Client: The target is the sulfurtransferase complex subunit TusC from Pasteurellaceae.
Target sequence: MKLAFVFTQSPFACAASREGLDALLAATAFAEAEDIGVFFIEDGVLNLSSALQPHLLMQKDSSAAFKLLDLYDIEQRYAAEEAWHSFGMNSQNSLIQTQLLPFNELMQKLATAEKVLTF
Starting binder, a 90-residue minibinder: SGRLLAFASYVKELGVEPELIPVMVLLFSAILANPEIKEQVREKVRSDDPFKESYELIRSVFKEEGVELEEKNLKNFVKALIKVFNEFEN

The predicted pose of the binder on its target:
Amino acid sequence: MKLAFVFTQSPFACAASREGLDALLAATAFAEAEDIGVFFIEDGVLNLSSALQPHLLMQKDSSAAFKLLDLYDIEQRYAAEEAWHSFGMNSQNSLIQTQLLPFNELMQKLATAEKVLTF
Amino acid sequence: SGRLLAFASYVKELGVEPELIPVMVLLFSAILANPEIKEQVREKVRSDDPFKESYELIRSVFKEEGVELEEKNLKNFVKALIKVFNEFEN
Repeated sequence: MKLAFVFTQSPFACAASREGLDALLAATAFAEAEDIGVFFIEDGVLNLSSALQPHLLMQKDSSAAFKLLDLYDIEQRYAAEEAWHSFGMNSQNSLIQTQLLPFNELMQKLATAEKVLTF
Repeated sequence: SGRLLAFASYVKELGVEPELIPVMVLLFSAILANPEIKEQVREKVRSDDPFKESYELIRSVFKEEGVELEEKNLKNFVKALIKVFNEFEN
């Protein structure tokens, strides 16, 4: 894993999640998909919720935004299982598949990345 | 931060169904991200009748935004909201 993109904030907290996704997709021009990892921790797991509504986001149709990871063949996707369960997330209300890991295992995986960008 | 996790914990404690938890957390997050609504909520939470005042405010906000929650879920949302505001926003 060369590049890790870490999402820590809810989609409403600020523009961070949009900026992070834009940076991640731009990186596919310079890095192979297998070299990119995407991490959802803390409030960041809420970015995966299919419950997002365009008008509640105060933003245009962003509900499909993280589905673009499938289009770009980015398969290294991890979510902190503690936060995931705390927010009532499950496979039916998530936009994309992610591997659930304990937070400490996520951090160990993140420590192997050459470069980490946090949003 | 801890606000959204605390809110999620409180709505679970009140018996909110798992399918609604991320919906309610996202609605609560949107309120916190709006400075005008957040301040109005703070005022109602500090009023003489916090539950009634907050409930009427949130019902009005959700109606204007086109958010539909059954009355029991709206009540539980407001209860959890007051608890988080008392713990983190006072």
Every effect discussed here rests on how a structure prediction model scores the interface, so structures and outcomes alike are computed, not measured. Take A8F first. A8 is on the binder's first helix, against the target's F87. Would you expect A8F to loosen this binder's hold on the target?

Consultant: Yes, the hold is predicted to loosen by a large margin, so the starting design stays the best design so far. With F8 in place, the model no longer settles on a trustworthy position for the binder, so there are no new contacts to read. The likely reason is size: phenylalanine is far bulkier than alanine, and the helix may have no room for it beside F87.

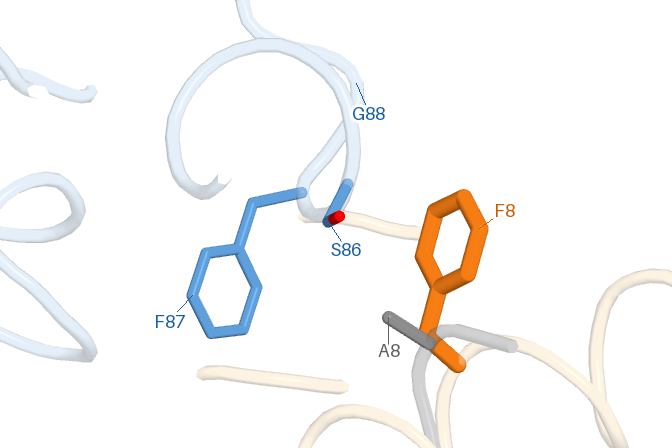
A8F close-up, with the old alanine in gray, the new phenylalanine in orange and target residues S86, F87 and G88 in blue. The close-ups each come from a single predicted structure, whose polar contacts are dashed; the text follows the consensus of the predictions, so the two can differ.

Client: Explain what L4I/L5N/L26Y does to the binding of the binder. L4 touches the target's D43 and F87, and L5 also rests on F87. L26, on the second helix, reaches the target's P11, F12, L46, A51 and L52.

Consultant: It impairs predicted binding severely, and nothing is carried forward. The binder again has no reliable placement, so the fate of each contact is unknown. N5 puts a polar group where a greasy one faced F87, which may contribute, but three mutations arrive together and none can be singled out.

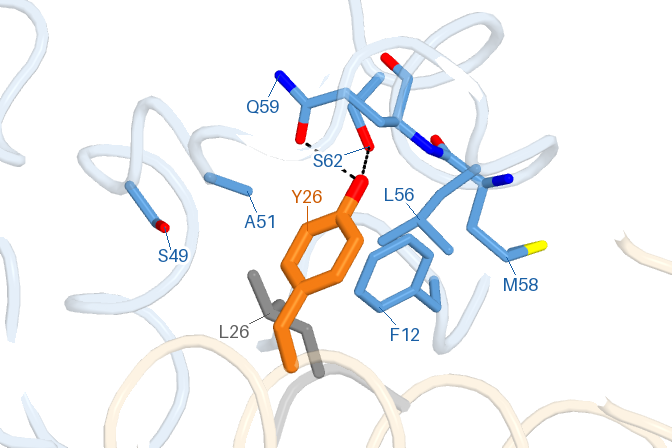
L26Y close-up, with target residues F12, S49, A51, L56, M58, Q59 and S62.

Client: Tell me whether L27N improves the affinity of this binder for the target. L27 is on the second helix and packs against the target's L56.

Consultant: Yes, predicted affinity improves plainly, and L27N becomes part of the best design so far. N27's side chain hydrogen-bonds to the backbone of the target's L56 and M58 and rests on L57. Nearby, L26 gains L57, while A30 and I31 both gain M58; A33 loses its contact with F12. The likely reason is polarity: asparagine can satisfy exposed backbone groups that leucine cannot.

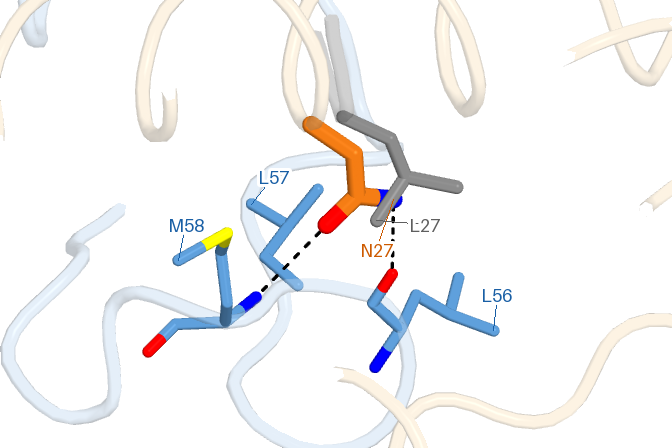
L27N close-up, with target residues L56, L57 and M58.

Client: Does E65K improve binding to the target? E65 is on the binder's fourth helix, where it touches the target's M58, and its backbone hydrogen-bonds to the target's K60.

Consultant: Yes, predicted binding is plainly better, and E65K joins L27N in the best design so far. K65 now lies against L57, and the backbone bond to K60 is absent from this model. N27 shifts too, with its side chain bonding to the backbone of H55 instead of L56 and M58. The contacts don't explain the gain, and charge alone would argue against a lysine so near the target's own K60.

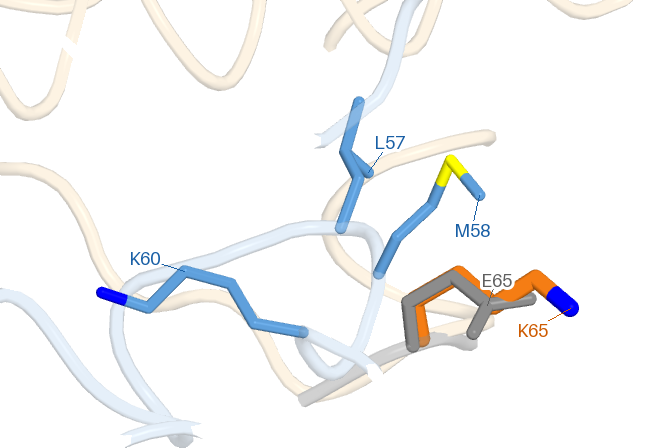
E65K close-up, with target residues L57, M58 and K60.

Client: Does L4W/I21T/A30M sacrifice binding strength? L4 sits against the target's D43 and F87, I21 against F87 and G88, and A30 against F12, L57 and M58.

Consultant: Yes, a great deal of predicted strength is sacrificed, and the best design so far is unchanged. The model finds no dependable pose, so the new contacts can't be described. W4 is much larger than leucine and T21 is more polar than isoleucine. Either could disturb the surface around F87, but the variant doesn't separate them from A30M.

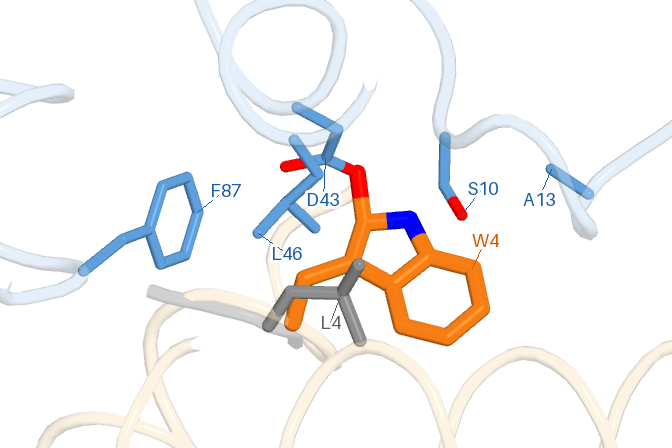
L4W close-up, with target residues S10, A13, D43, L46 and F87.

Client: What happens to binding if we go with S29D? S29, on the second helix, hydrogen-bonds to the target's S10.

Consultant: Binding is predicted to get weaker, though not drastically, and S29 stays. Locally D29 looks like a gain: it keeps the bond to S10, adds one to the backbone of F12 and packs on F12 as well. Farther away, N27 loses L56, and the binder's V67 loses H55 and L56. The richer contacts at D29 don't explain the drop, so the cause remains open.

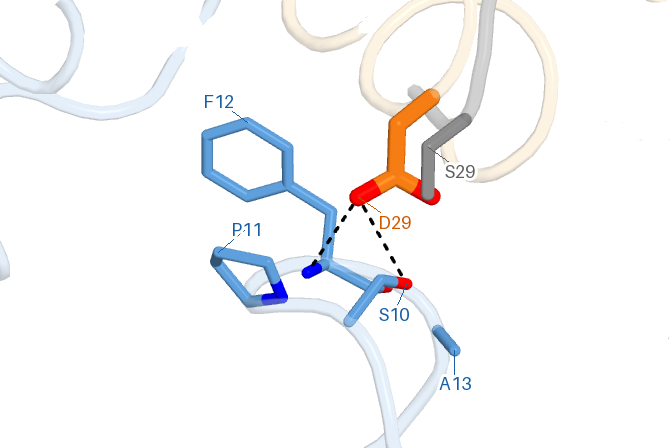
S29D close-up, with target residues S10, P11, F12 and A13.

Client: Would you expect A8Q/K12L/A30L to loosen this binder's hold on the target? A8 lies against the target's F87, and A30 against F12, L57 and M58. K12's side chain hydrogen-bonds to the backbone of the target's H85 and S86.

Consultant: Yes, the predicted hold loosens greatly, and none of the three is kept. Once more the binder can't be placed with confidence. One certain loss in chemistry is that L12 has no polar group to replace lysine's hydrogen bonds. That may matter, but the result belongs to the trio, so it doesn't condemn A30L or A8Q individually.

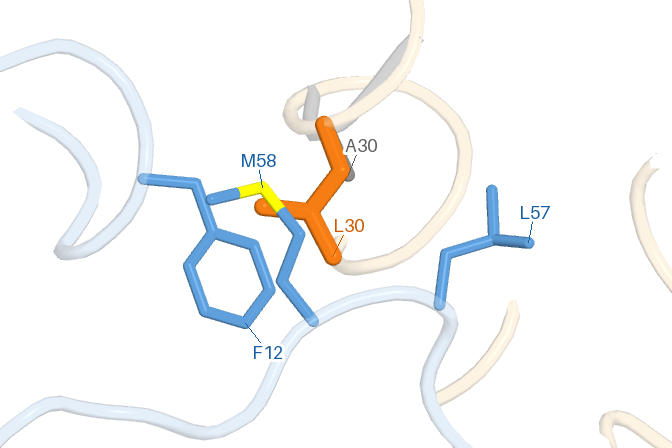
A30L close-up, laid onto the earlier design's pose, with target residues F12, L57 and M58.

Client: Explain what A33L does to the binding of the binder. A33 is near the end of the second helix and only grazes the target's F12.

Consultant: It impairs predicted binding severely, so A33 stays. Yet L33 touches more of the target than alanine did, packing on both F12 and A13, and the binder's P22 picks up M89. Added contact is evidently not enough here. The larger side chain may crowd this spot, though the contacts themselves don't show that.

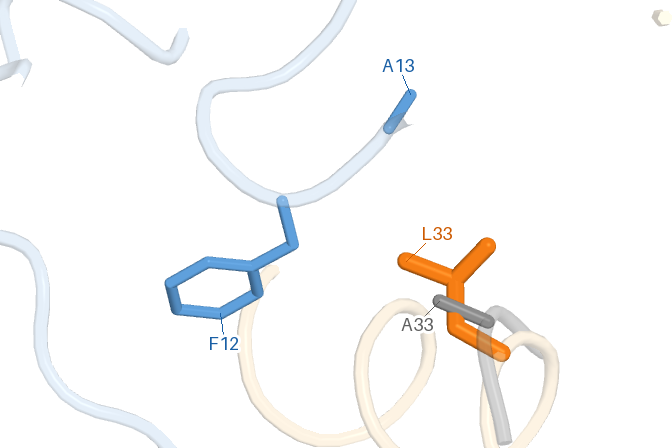
A33L close-up, with target residues F12 and A13.

Client: Tell me whether L4M/V23L/I31V improves the affinity of this binder for the target. L4 touches the target's D43 and F87, V23 lies loosely near A51, H55 and L56, and I31 packs on L57.

Consultant: No, predicted affinity drops sharply, and the best design so far stands. M4 keeps both D43 and F87, and L23 settles on A51, but V31 has no steady contact with the target. N27 also loses its hydrogen bond to the backbone of H55 and its packing on L56. The smaller V31 may simply fall short of L57, though the three mutations can't be untangled.

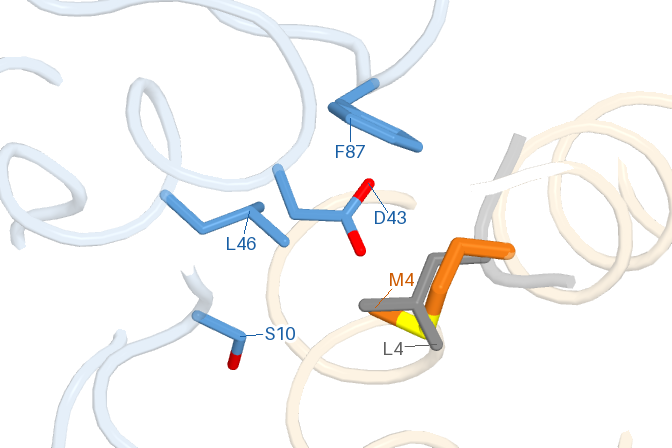
L4M close-up, with target residues S10, D43, L46 and F87.

Client: Does A30R/E36R/K65M improve binding to the target? A30 packs on the target's F12, L57 and M58, and K65 on L57. E36, on the third helix, has no steady contact.

Consultant: No, it makes predicted binding much worse, and all three are dropped. R30 holds on to F12 but loses L57 and M58, M65 loses L57, and R36 still touches nothing steadily. N27 also gives up its bond to the backbone of H55. A charged arginine is probably a poor match for the greasy L57 and M58, but its share of the loss isn't isolated.

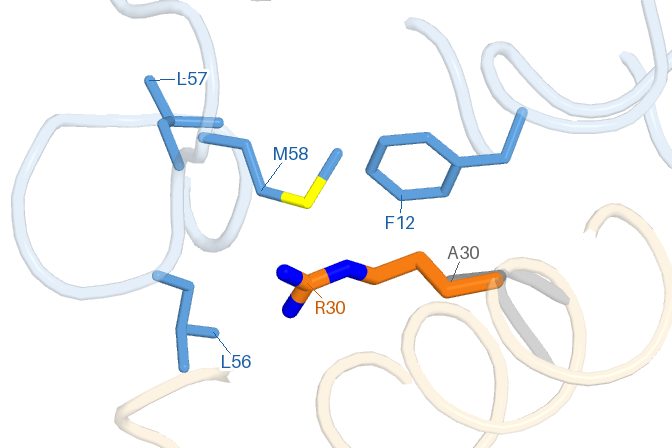
A30R close-up, with target residues F12, L56, L57 and M58.

Client: Does S29D/A30L/E53K sacrifice binding strength? S29 hydrogen-bonds to the target's S10, A30 packs on F12, L57 and M58, and E53, on the fourth helix, has no steady contact.

Consultant: No, predicted strength plainly improves, and all three mutations join L27N and E65K in the best design so far. D29 bonds to S10 and to the backbone of F12, and packs on F12. L30 covers F12, M58 and Q59, while K53 still touches nothing steadily. L26 gains A51 and L52, and V23 gains L56. Leucine's larger greasy surface may help at position 30. S29D alone is predicted to weaken binding, so the gain depends on its partners, but which one matters is unresolved.

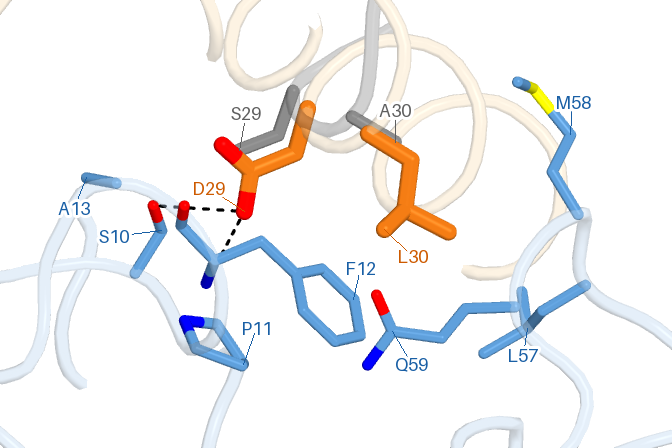
A30L and S29D close-up, with target residues S10, P11, F12, A13, L57, M58 and Q59.

Client: What happens to binding if we go with L4Y/D29G/L30I? L4 packs on the target's D43 and F87. D29 bonds to S10 and the backbone of F12, and L30 covers F12, M58 and Q59.

Consultant: Binding is predicted to get far weaker, so L4, D29 and L30 remain. The binder shifts on the target. Y4 gains a wide set of contacts, S10, F12, D43, L46 and F87, plus a backbone hydrogen bond to D43. Meanwhile G29 and I30 scarcely meet F12. Glycine has no side chain to replace aspartate's hydrogen bonds, a likely part of the loss, though not a proven share.

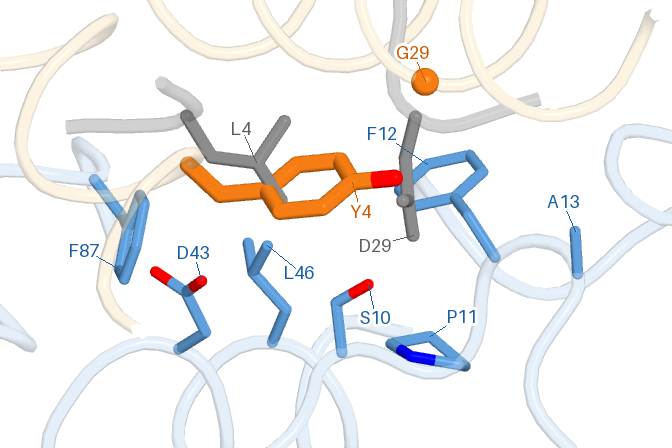
L4Y and D29G close-up, with target residues S10, P11, F12, A13, D43, L46 and F87.

Client: Would you expect L4I, on its own, to loosen this binder's hold on the target? L4 packs on the target's D43 and F87.

Consultant: Yes, the predicted hold loosens by a large margin, and L4 stays. I4 touches the same two residues, D43 and F87, so the contacts don't explain the result. Isoleucine is as greasy as leucine but branches differently, so side-chain shape may matter here.

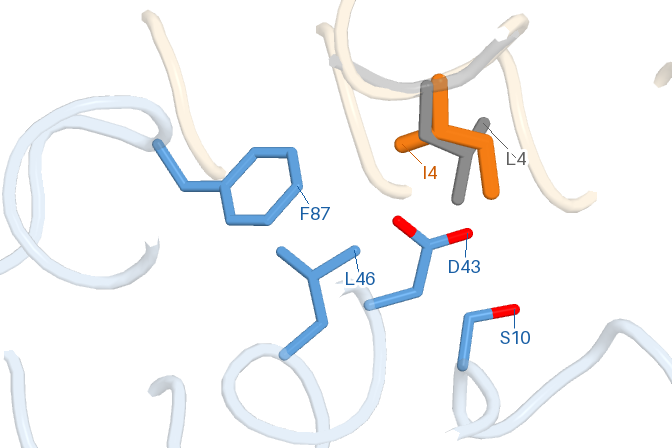
L4I close-up, with target residues S10, D43, L46 and F87.

Client: Explain what L5F/N27M/I31E does to the binding of the binder. L5 rests on the target's F87 and I31 on M58. N27 bonds to the backbone of L56 and M58 and packs on L57.

Consultant: It impairs predicted binding severely, and the best design so far is unchanged. F5 spreads over E42, A83, S86 and F87, but M27 loses both hydrogen bonds and barely meets L57, and E31 has no steady contact. D29 also loses its bond to the backbone of F12. Methionine can't replace asparagine's side-chain hydrogen bonds, a plausible contributor among three.

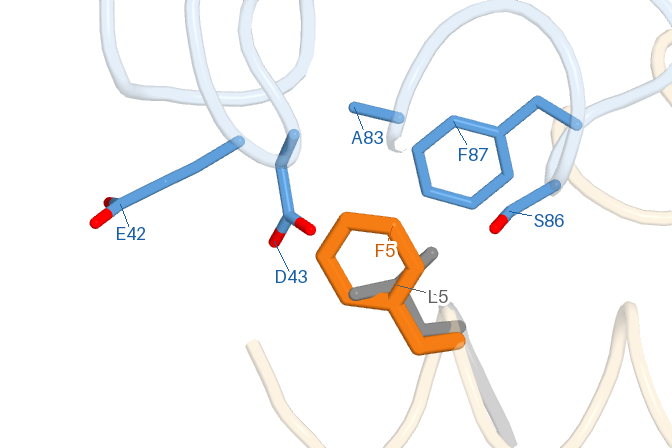
L5F close-up, with target residues E42, D43, A83, S86 and F87.

Client: Tell me whether N27L improves the affinity of this binder for the target. It restores the starting residue in place of N27, which bonds to the backbone of the target's L56 and M58 and packs on L57.

Consultant: No, predicted affinity drops, though less steeply than in many other variants, and N27 stays. L27 packs on L52 instead, and both side-chain hydrogen bonds are gone. V23 also loses L56, and L30 loses Q59. This mirrors L27N: a polar side chain that can bond to the target's backbone appears to suit this position better than a greasy one.

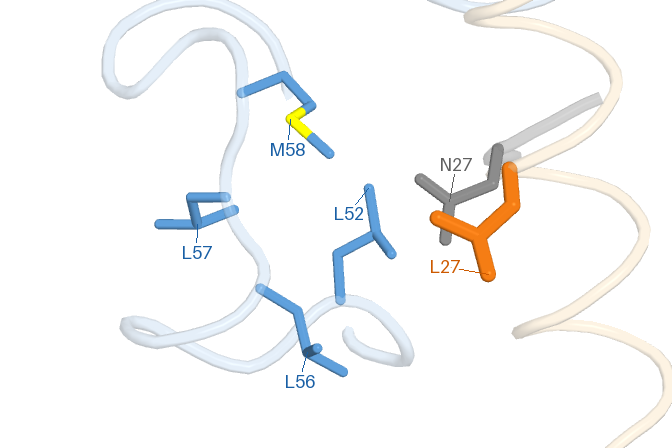
N27L close-up, with target residues L52, L56, L57 and M58.

Client: Does L26M improve binding to the target? L26 packs on the target's P11, F12, L46, A51 and L52.

Consultant: No, it makes predicted binding much worse, so L26 is retained. M26 keeps F12 and L52 and adds L56, but loses P11, L46 and A51. N27 also loses its bond to the backbone of L56 and its packing on L57. Methionine is greasy too, so polarity isn't the issue; its different shape may fill this pocket less well.

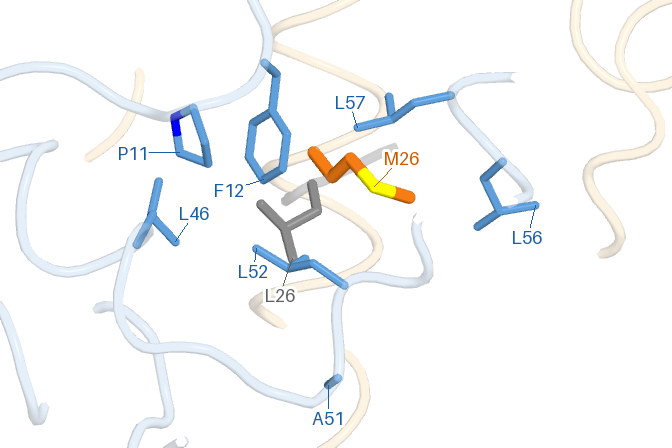
L26M close-up, with target residues P11, F12, L46, A51, L52, L56 and L57.

Client: Does V23I/N27D/D29E sacrifice binding strength? V23 packs on the target's L56. N27 bonds to the backbone of L56 and M58, and D29 to S10 and the backbone of F12.

Consultant: Yes, much predicted strength is sacrificed, and all three are left out. I23 has only loose contact with the target. D27 keeps its bond to the backbone of M58 but not L56. E29 bonds to S10 and to the backbone of F12 and A13, so it gains contact without rescuing the variant. D27 adds a negative charge where asparagine is neutral, which may hurt, but the effects can't be separated.

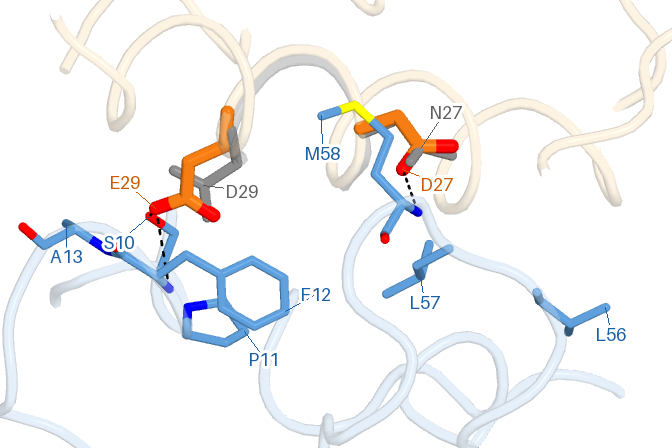
D29E and N27D close-up, with target residues S10, P11, F12, A13, L56, L57 and M58.

Client: Which design is the overall best, and what does it carry?

Consultant: It is the one carrying L27N, S29D, A30L, E53K and E65K, predicted to bind far better than the starting design.
Final binder: SGRLLAFASYVKELGVEPELIPVMVLNFDLILANPEIKEQVREKVRSDDPFKKSYELIRSVFKEKGVELEEKNLKNFVKALIKVFNEFEN

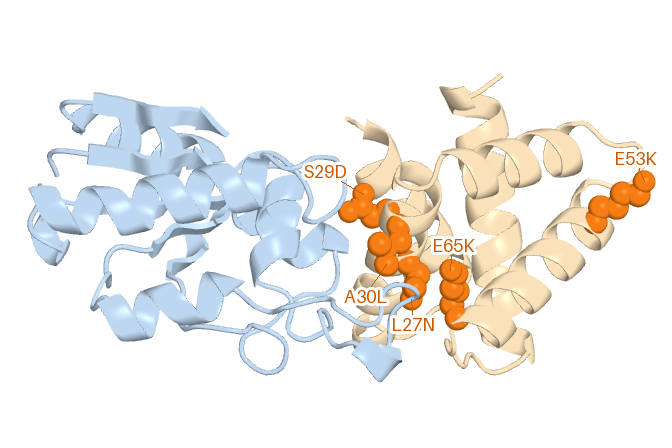
The whole final complex, with the target in pale blue, the binder in pale orange and the side chains that differ from the start as orange spheres.

Client: What, then, does this target want from a binder?

Consultant: The predictions favor a greasy first helix against the target's F87, with leucine at 4 and 5 and a small alanine at 8. L4I and A8F each fail alone; the other changes at these positions fail only in groups. K12 offers hydrogen bonds to the backbone of H85 and S86, and losing them is a risk, though K12L isn't tested alone.

On the second helix, I21, P22 and V25 continue the greasy contact around F87, G88 and L46. L26 fills the pocket formed by P11, F12, L46, A51 and L52, and even methionine is a poor substitute. Position 27 wants a neutral polar side chain that can bond to the backbone near L56 and M58. Asparagine beats leucine in both directions, while methionine and aspartate appear only in failing groups.

Near S10 and F12, D29 and L30 work as part of a successful trio. Aspartate alone, beside A30, is predicted to hurt, so the pair is best treated together. A33 should stay small. On the fourth helix, lysine at 65 is favored over glutamate, for reasons the contacts leave unclear.

What to avoid is extra bulk at 8 or 33, swapping the leucines at 4 or 26 for other greasy residues, and counting contacts as proof of a better fit. A33L touches more of the target and is still predicted to bind far worse.